# Designing a minibinder against MraZ

The target was the transcriptional regulator MraZ from Verrucomicrobiota.

Target sequence: MISFEQGLYAGEFRHNLDAKKRLTVPSKWRFEGDEKALYLAFRNPCGCVTIYPPALVQELKNKLSSIKLGDQKAQRAVMKLFSGADQFTIDKNGRINLSERLYQQAEISREVVLVGGVDKFHLWNPERYDAYISADEDDGDLSDVLSELGL

Starting binder: SSEIRRRLAARFLERAEAAGDDFGVVMLDLGLRDDSETDEEFERSFAPFAPQSPLLREFLRELRRERRRRQ

Predicted structure:
Amino acid sequence: MISFEQGLYAGEFRHNLDAKKRLTVPSKWRFEGDEKALYLAFRNPCGCVTIYPPALVQELKNKLSSIKLGDQKAQRAVMKLFSGADQFTIDKNGRINLSERLYQQAEISREVVLVGGVDKFHLWNPERYDAYISADEDDGDLSDVLSELGL
Amino acid sequence: SSEIRRRLAARFLERAEAAGDDFGVVMLDLGLRDDSETDEEFERSFAPFAPQSPLLREFLRELRRERRRRQ
């Protein structure tokens, strides 16, 4: 059984990294106690960084807990997956900071587009985002999303 | 059934390994082992991770097609 404790991540916001490379999380995406909750960041194949909020982090941990110690293939795959990941909490001022590697891989240096993804959100270099949105006008990506939702 | 899902997962797992799709490898490997839930339950529980893995996304699409054929 899967459940979501949080509401929807919707909308598009633009914020700049500050001098310490921290990023403001939109107030609409904040919840009480989130400064003590674990988030994960992964590089997304589309070129952005995807942020998994605590509810999805818990789902991922639950799925991975079934991997047996003797299963070297699965354990190796998990190591590869998490070697590129970052974990963080939101600070008291509502900001996050990611590893230099993730910023570099996503070409994020100053301005960031934050895009809601329903149960997660994404961080984009603005130029990459504009290119992605232009390509997304192709029927294939939208068709995949609609098919997954049963529409 | 669980058998069809496991066979599909095995085929997509090989492709995910060849493509270097680490999310796909992890999720499809779990699909090979989990026989406790319906295909619909399985699809719903893995759908949140589909954006990270092209092969997982394609696998879930095929599983959905198989489920609809049986209904």
């Amino acid at each position: 059984m899967i459940s979501f404790e949080q509401g929807l991540y919707a909308g598009e916001f633009r914020h700049n990294l500050d001098a310490k490379k921290r990023l403001t999380v939109p107030s609409k995406w904040r919840f009480e106690g989130d400064e003590k909750a674990l988030y994960l960041a992964f590089r997304n194949p589309c070129g952005c960084v995807t942020i998994y909020p605590p509810a999805l982090v818990q789902e991922l941990k639950n799925k991975l807990s079934s991997i047996k110690l003797g299963d070297q293939k699965a354990q190796r795959a998990v190591m590869k997956l998490f070697s590129g990941a970052d974990q963080f909490t939101i600070d008291k001022n509502g900001r996050i900071n990611l590893s230099e590697r993730l910023y570099q891989q996503a070409e994020i240096s100053r301005e960031v587009v934050l895009v809601g993804g329903v149960d997660k959100f994404h961080l984009w270099n603005p130029e990459r985002y504009d290119a992605y949105i232009s390509a997304d006008e192709d029927d294939g990506d939208l068709s995949d999303v609609l098919s997954e939702l049963g529409l | 059934s669980s058998e069809i899902r496991r066979r599909l997962a095995a085929r997509f797992l090989e492709r995910a390994e060849a493509a270097g799709d680490d999310f796909g490898v992890v999720m499809l490997d779990l699909g090979l082992r989990d026989d406790s839930e319906t295909d619909e339950e399985f699809e719903r529980s893995f759908a949140p991770f589909a954006p990270q893995s092209p092969l997982l996304r394609e696998f879930l699409r095929e599983l959905r097609r198989e489920r609809r054929r049986r209904q």

All structures and outcomes here were predicted by computer, not measured in an experiment.

## V26I

In the starting binder, the first template, V26 in helix 2 rested against target A77 and V78. Enlarging it to isoleucine was expected to make little difference, and the template was kept. I26 also reached target L81, and binder P51 gained a backbone hydrogen bond to target N44, but these contacts brought no clear benefit.

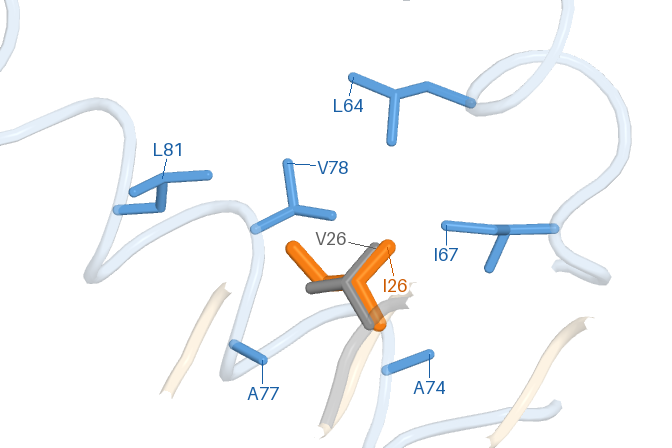
V26I beside target A77, V78 and L81, with the old side chain gray, the new one orange and target residues blue. Throughout, dashed lines are the polar contacts of just the one model drawn; the text counts only contacts that most of the models share.

## D29E, F46Y, F49R and R64K

Binder D29 lay by target D71 and A74, F46 touched target K63, and R64 grazed target E148 and L149. F49, in helix 3, nestled among target Y52, E59, L60 and K63.

Together, the changes were expected to hurt badly, leaving no reliable binding pose. Putting a charge in place of the F49 ring was a plausible cause, though it was not tested separately here.

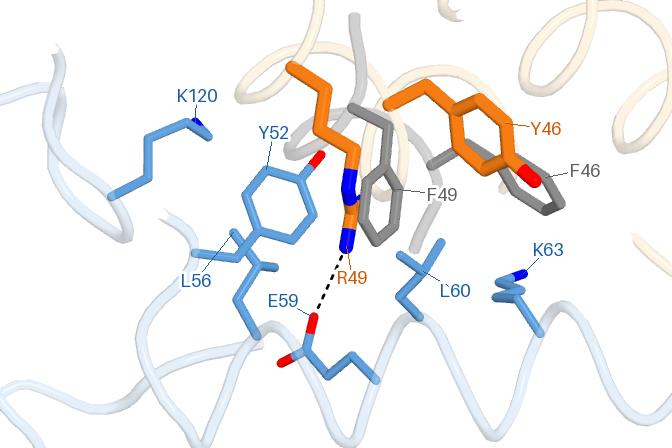
F49R and F46Y near target Y52, E59, L60 and K63.

## F49D

This variant changed only F49, replacing the ring against target Y52, E59, L60 and K63 with aspartate. That was expected to hurt severely. The binder could no longer be placed with confidence, probably because a short, charged side chain cannot cover a surface of rings and aliphatic carbons, and is costly to remove from water.

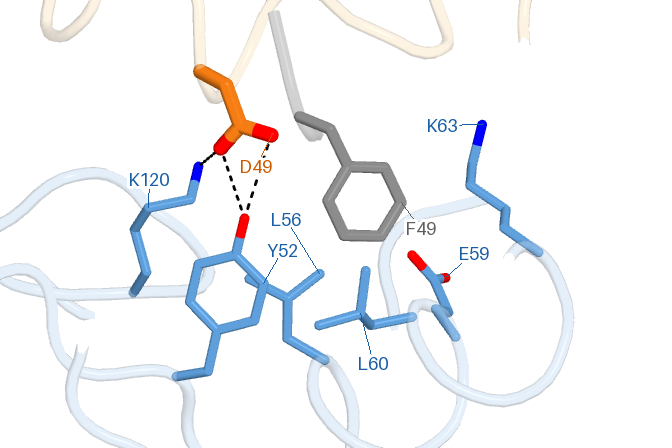
F49D among target Y52, L56, E59, L60 and K63.

## V26I, L32A and F46Y

Binder V26 touched target A77 and V78, F46 leaned on target K63, and L32 had no consistent partner. The combination was expected to help, and it became the template.

I26 again extended to target L81, Y46 stayed against target K63, and A32 remained off the interface. Since V26I alone had been neutral, the gain presumably involved the other changes, but the contacts did not reveal how.

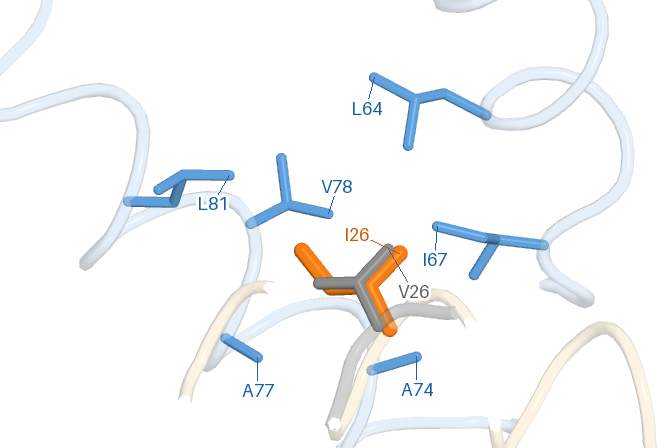
V26I facing target A77, V78 and L81.

## R5G

Binder R5, in helix 1, made no lasting contact with the target. Its replacement by glycine was expected to hurt greatly, and no dependable pose emerged. Lost contacts could not explain this. Glycine favors a flexible backbone, so it may have destabilized the helix.

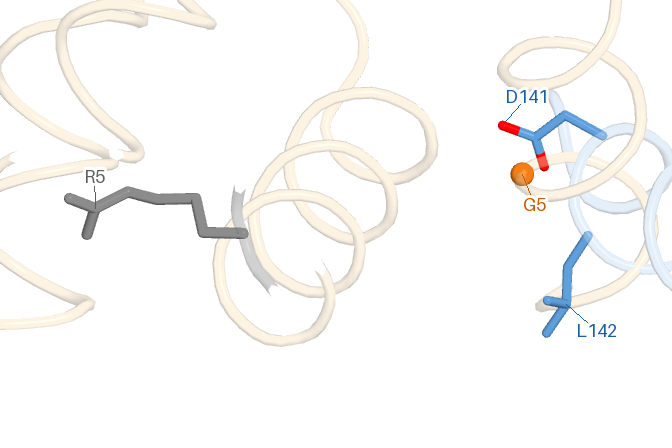
R5G overlaid on the template's pose, with target D141 and L142.

## F23K, R33T, Y46F and F49M

In helix 2, binder F23 touched target L81 and R33 formed a salt bridge with target D71. Binder Y46 and F49 both met target K63, with F49 also covering target Y52, E59 and L60.

This set was expected to do serious harm, and the binder's placement became uncertain. Removing both phenylalanines probably stripped away important hydrophobic packing, although no single change could be blamed.

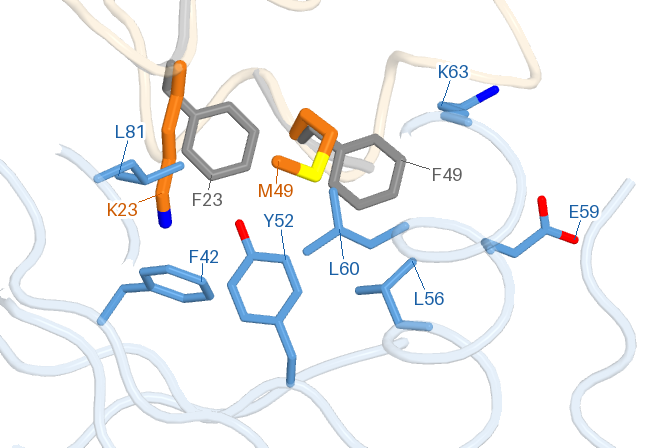
F49M and F23K overlaid on the template's pose, near target Y52, L60 and L81.

## R44D, P51L, Q52Y and R57H

Binder Q52 hydrogen-bonded to the backbone of target R43 and lay against target Y52. Binder P51 brushed target N44, P45 and K120, R57 skimmed target D141, and R44 had no steady partner.

The changes were expected to hurt substantially. With no trustworthy pose, the reason remained open; a bulky tyrosine at binder position 52 may have fitted poorly.

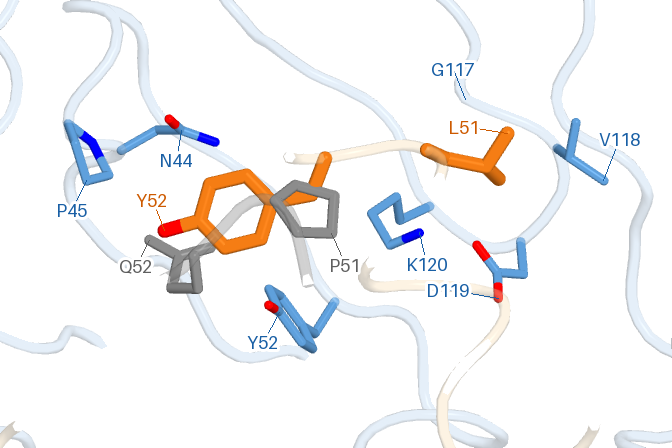
Q52Y and P51L overlaid on the template's pose, by target N44, P45, Y52 and K120.

## M27Q, Y46D and P54L

Binder M27 lightly touched target L60 and K63, Y46 rested on target K63, and P54 grazed target P45. Changing all three was expected to hurt badly, and the complex had no convincing arrangement. The polar replacements at 27 and 46 might have disturbed packing within the binder as well as against the target.

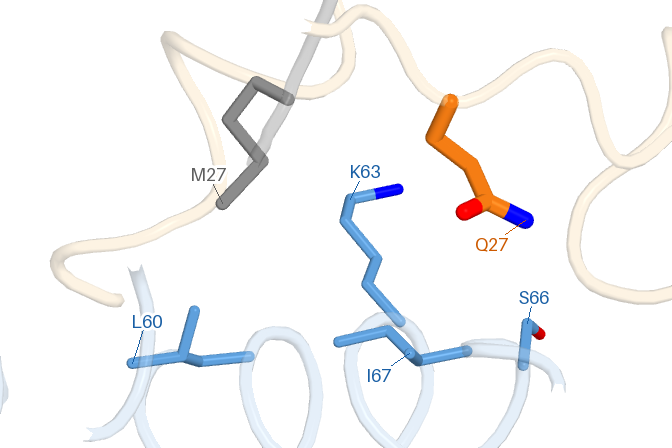
M27Q overlaid on the template's pose, beside target L60, K63, S66 and I67.

## E43V, A47L, P51D and R57A

Binder E43 and A47 had no stable target contacts. P51 only brushed target N44, P45 and K120, as R57 did target D141. These changes were expected to help, and all four entered the template.

D51 formed a salt bridge with target K120, packed against it, and made a backbone hydrogen bond to target N44. Binder L47 just reached target L149, while V43 and A57 had no steady partners. Elsewhere, binder F23 gained target Y52 and P48 lost target L56. The new charge pair was the likeliest explanation, but no variant isolated it.

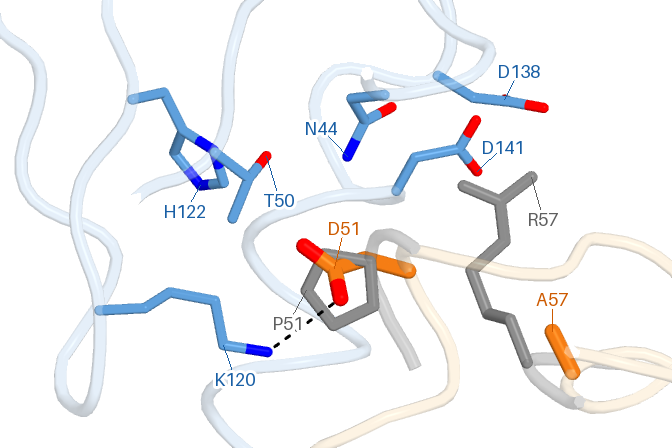
P51D and R57A with target N44, K120 and D141.

## Q52M

Binder Q52, in helix 3, was hydrogen-bonded to the backbone of target R43. Methionine in its place was expected to help, and the change was carried forward.

M52 gave up that bond and settled against target F42, N44, T50 and Y52. A flexible, nonpolar chain probably suited this aromatic-lined site better than an amide did, enough to outweigh the lost hydrogen bond.

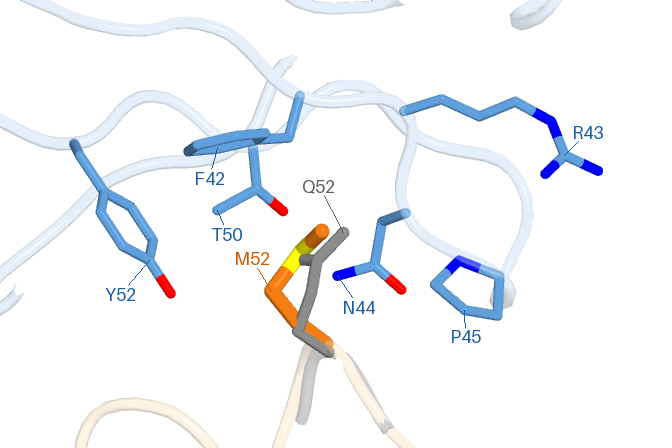
Q52M among target F42, R43, N44, T50 and Y52.

## E17D, D22L, D29N and M52I

Binder E17 formed a salt bridge with target K73, D22 touched target K80, and D29 sat near the like-charged target D71. M52 occupied the site between target F42, N44, T50 and Y52. The four changes were expected to hurt heavily.

Several contacts looked favorable: D17 kept the salt bridge, L22 added target A77 and L81, and N29 hydrogen-bonded to target D71. However, binder I52 and F23 both lost contact with target Y52 as neighboring packing shifted. Isoleucine, shorter and branched near the backbone, may have been a poor substitute for methionine, though the other changes could have contributed.

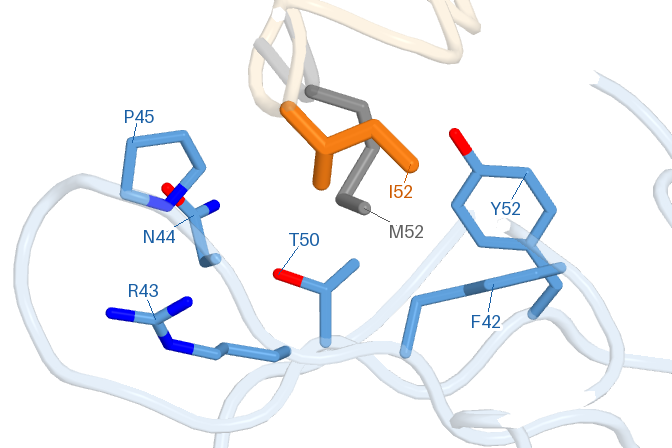
M52I beside target F42, N44, T50 and Y52.

## D29S

Binder D29 held a negative charge close to target D71. Exchanging it for serine was expected neither to help nor to hurt, so the template retained aspartate.

S29 only skimmed target D71 and A74, and binder R33 lost its salt bridge to target D71. Binder D22 gained target A77 while L13 lost target K73. Any relief from repulsion may have been offset by the losses.

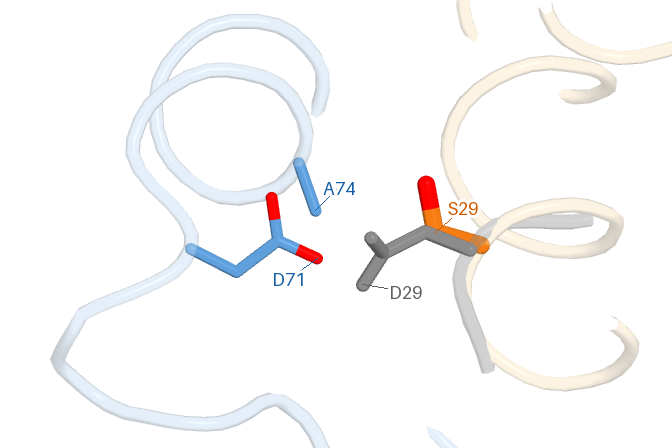
D29S next to target D71 and A74.

## M52P

Proline replaced binder M52, which had lain against target F42, N44, T50 and Y52. The change was expected to hurt severely, and no reliable pose remained. Proline lacks both methionine's reach and a backbone NH, so it probably removed packing and may have distorted helix 3.

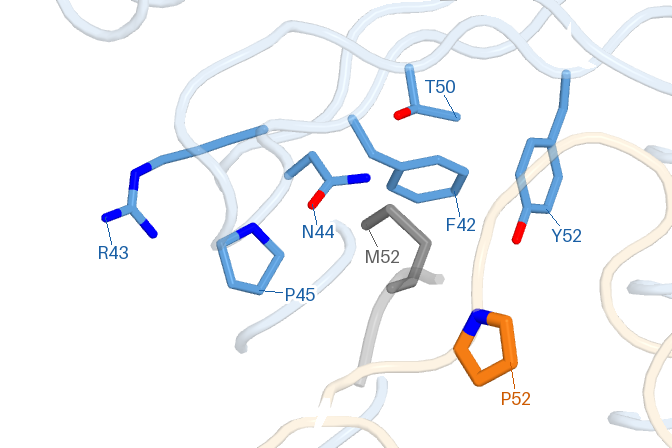
M52P overlaid on the template's pose, with target F42, N44, T50 and Y52.

## S36G, S45G, Y46L and M52N

Binder S36 lay in a loop without a steady partner. S45 hydrogen-bonded to target K63, Y46 pressed on that same lysine, and M52 filled the site by target F42 and Y52. This combination was expected to hurt.

G45 and L46 scarcely reached target K63, and binder F49 lost its packing there. N52 hydrogen-bonded to target Y52 and the backbone of target R43, but covered less of the site than methionine. Looser packing at either place could have explained the decline.

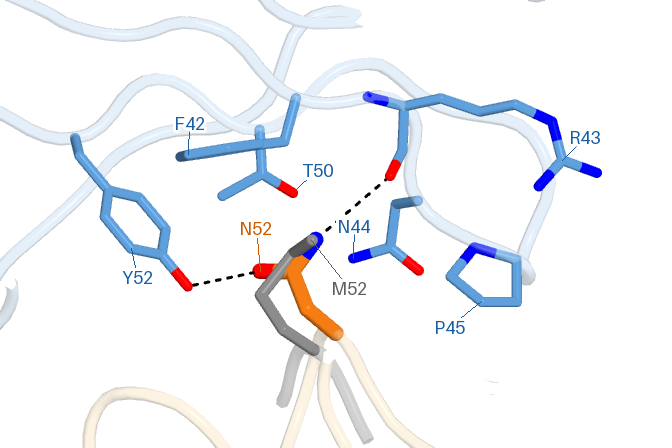
M52N near target F42, R43, T50 and Y52.

## E17K, L30Y and R33S

Binder E17 and R33 made salt bridges with target K73 and D71, respectively, while L30 lay across target K63, S66 and I67. Replacing them was expected to do great harm.

K17 put a positive charge beside target K73, S33 had no lasting contact, and Y30 retained only target I67. Losing both salt bridges was a likely cause, but could not be separated from the altered packing.

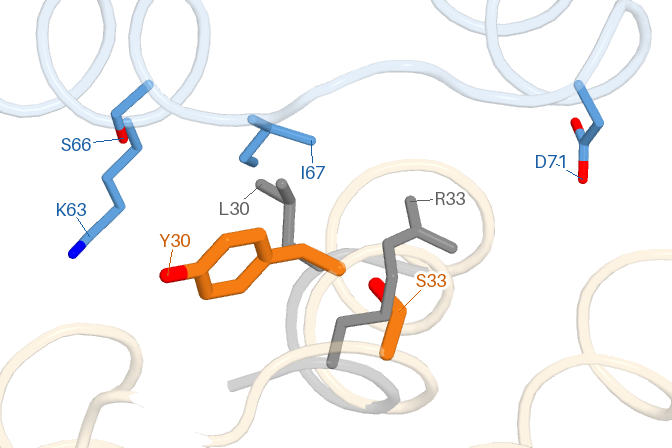
L30Y and R33S with target K63, S66, I67 and D71.

## V25W, I26L and Y46L

Binder V25 touched target K73 and A77, I26 covered target A77, V78 and L81, and Y46 met target K63. The changes were expected to hurt, and the template stood.

W25 added target A74, L26 shifted to target L64 and V78, and L46 hardly met target K63. Binder L13 and E17 stopped packing against target K73, and L30 lost target S66. The large tryptophan may have displaced its neighbors, although the changes at 26 and 46 could also have mattered.

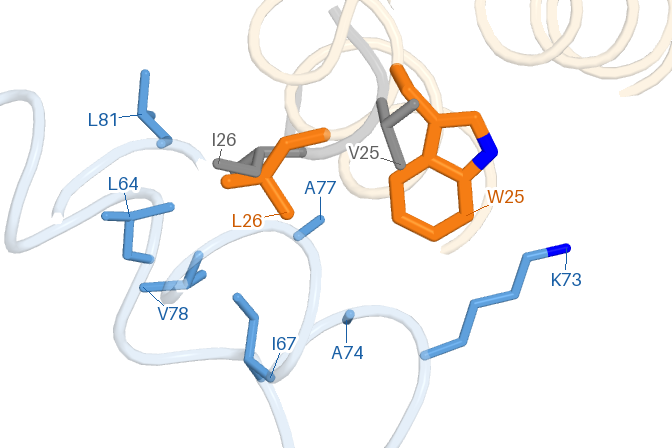
I26L and V25W beside target L64, K73, A74, A77 and V78.

## The final design

The best design was the template reached with Q52M: SSEIRRRLAARFLERAEAAGDDFGVIMLDLGARDDSETDEEFVRSYLPFADMSPLLAEFLRELRRERRRRQ

It carried V26I, L32A, E43V, F46Y, A47L, P51D, Q52M and R57A. Together these were expected to help greatly relative to the start, and the interface was predicted with confidence.

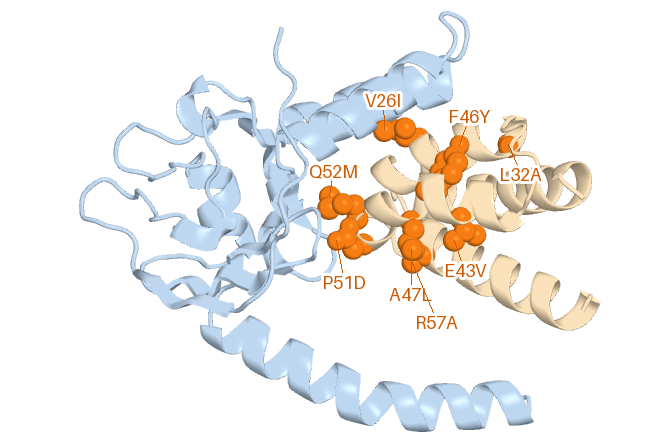
The final complex, with the target pale blue, the binder pale orange and side chains that differ from the start as orange spheres.

## What the predictions favored

The predictions favored nonpolar packing from binder helices 2 and 3. The clearest preferences were for an aromatic F49 against target Y52, L56, E59, L60 and K63, and a flexible M52 against target F42, N44, T50 and Y52. On less direct evidence, they favored hydrophobic F23, V25 and I26 around target A77, V78 and L81, with binder L30, Y46 and a hydrogen-bonding S45 at target K63.

Complementary charges accompanied this packing: binder E17 with target K73, binder R33 with target D71, and binder D51 with target K120, though none of these positions was changed alone.

The changes to avoid were a charge at binder position 49, proline at 52 and glycine at 5, even though that position made no steady target contact. Combinations that broke the salt bridges, shortened M52 or removed the ring at 46 were also disfavored.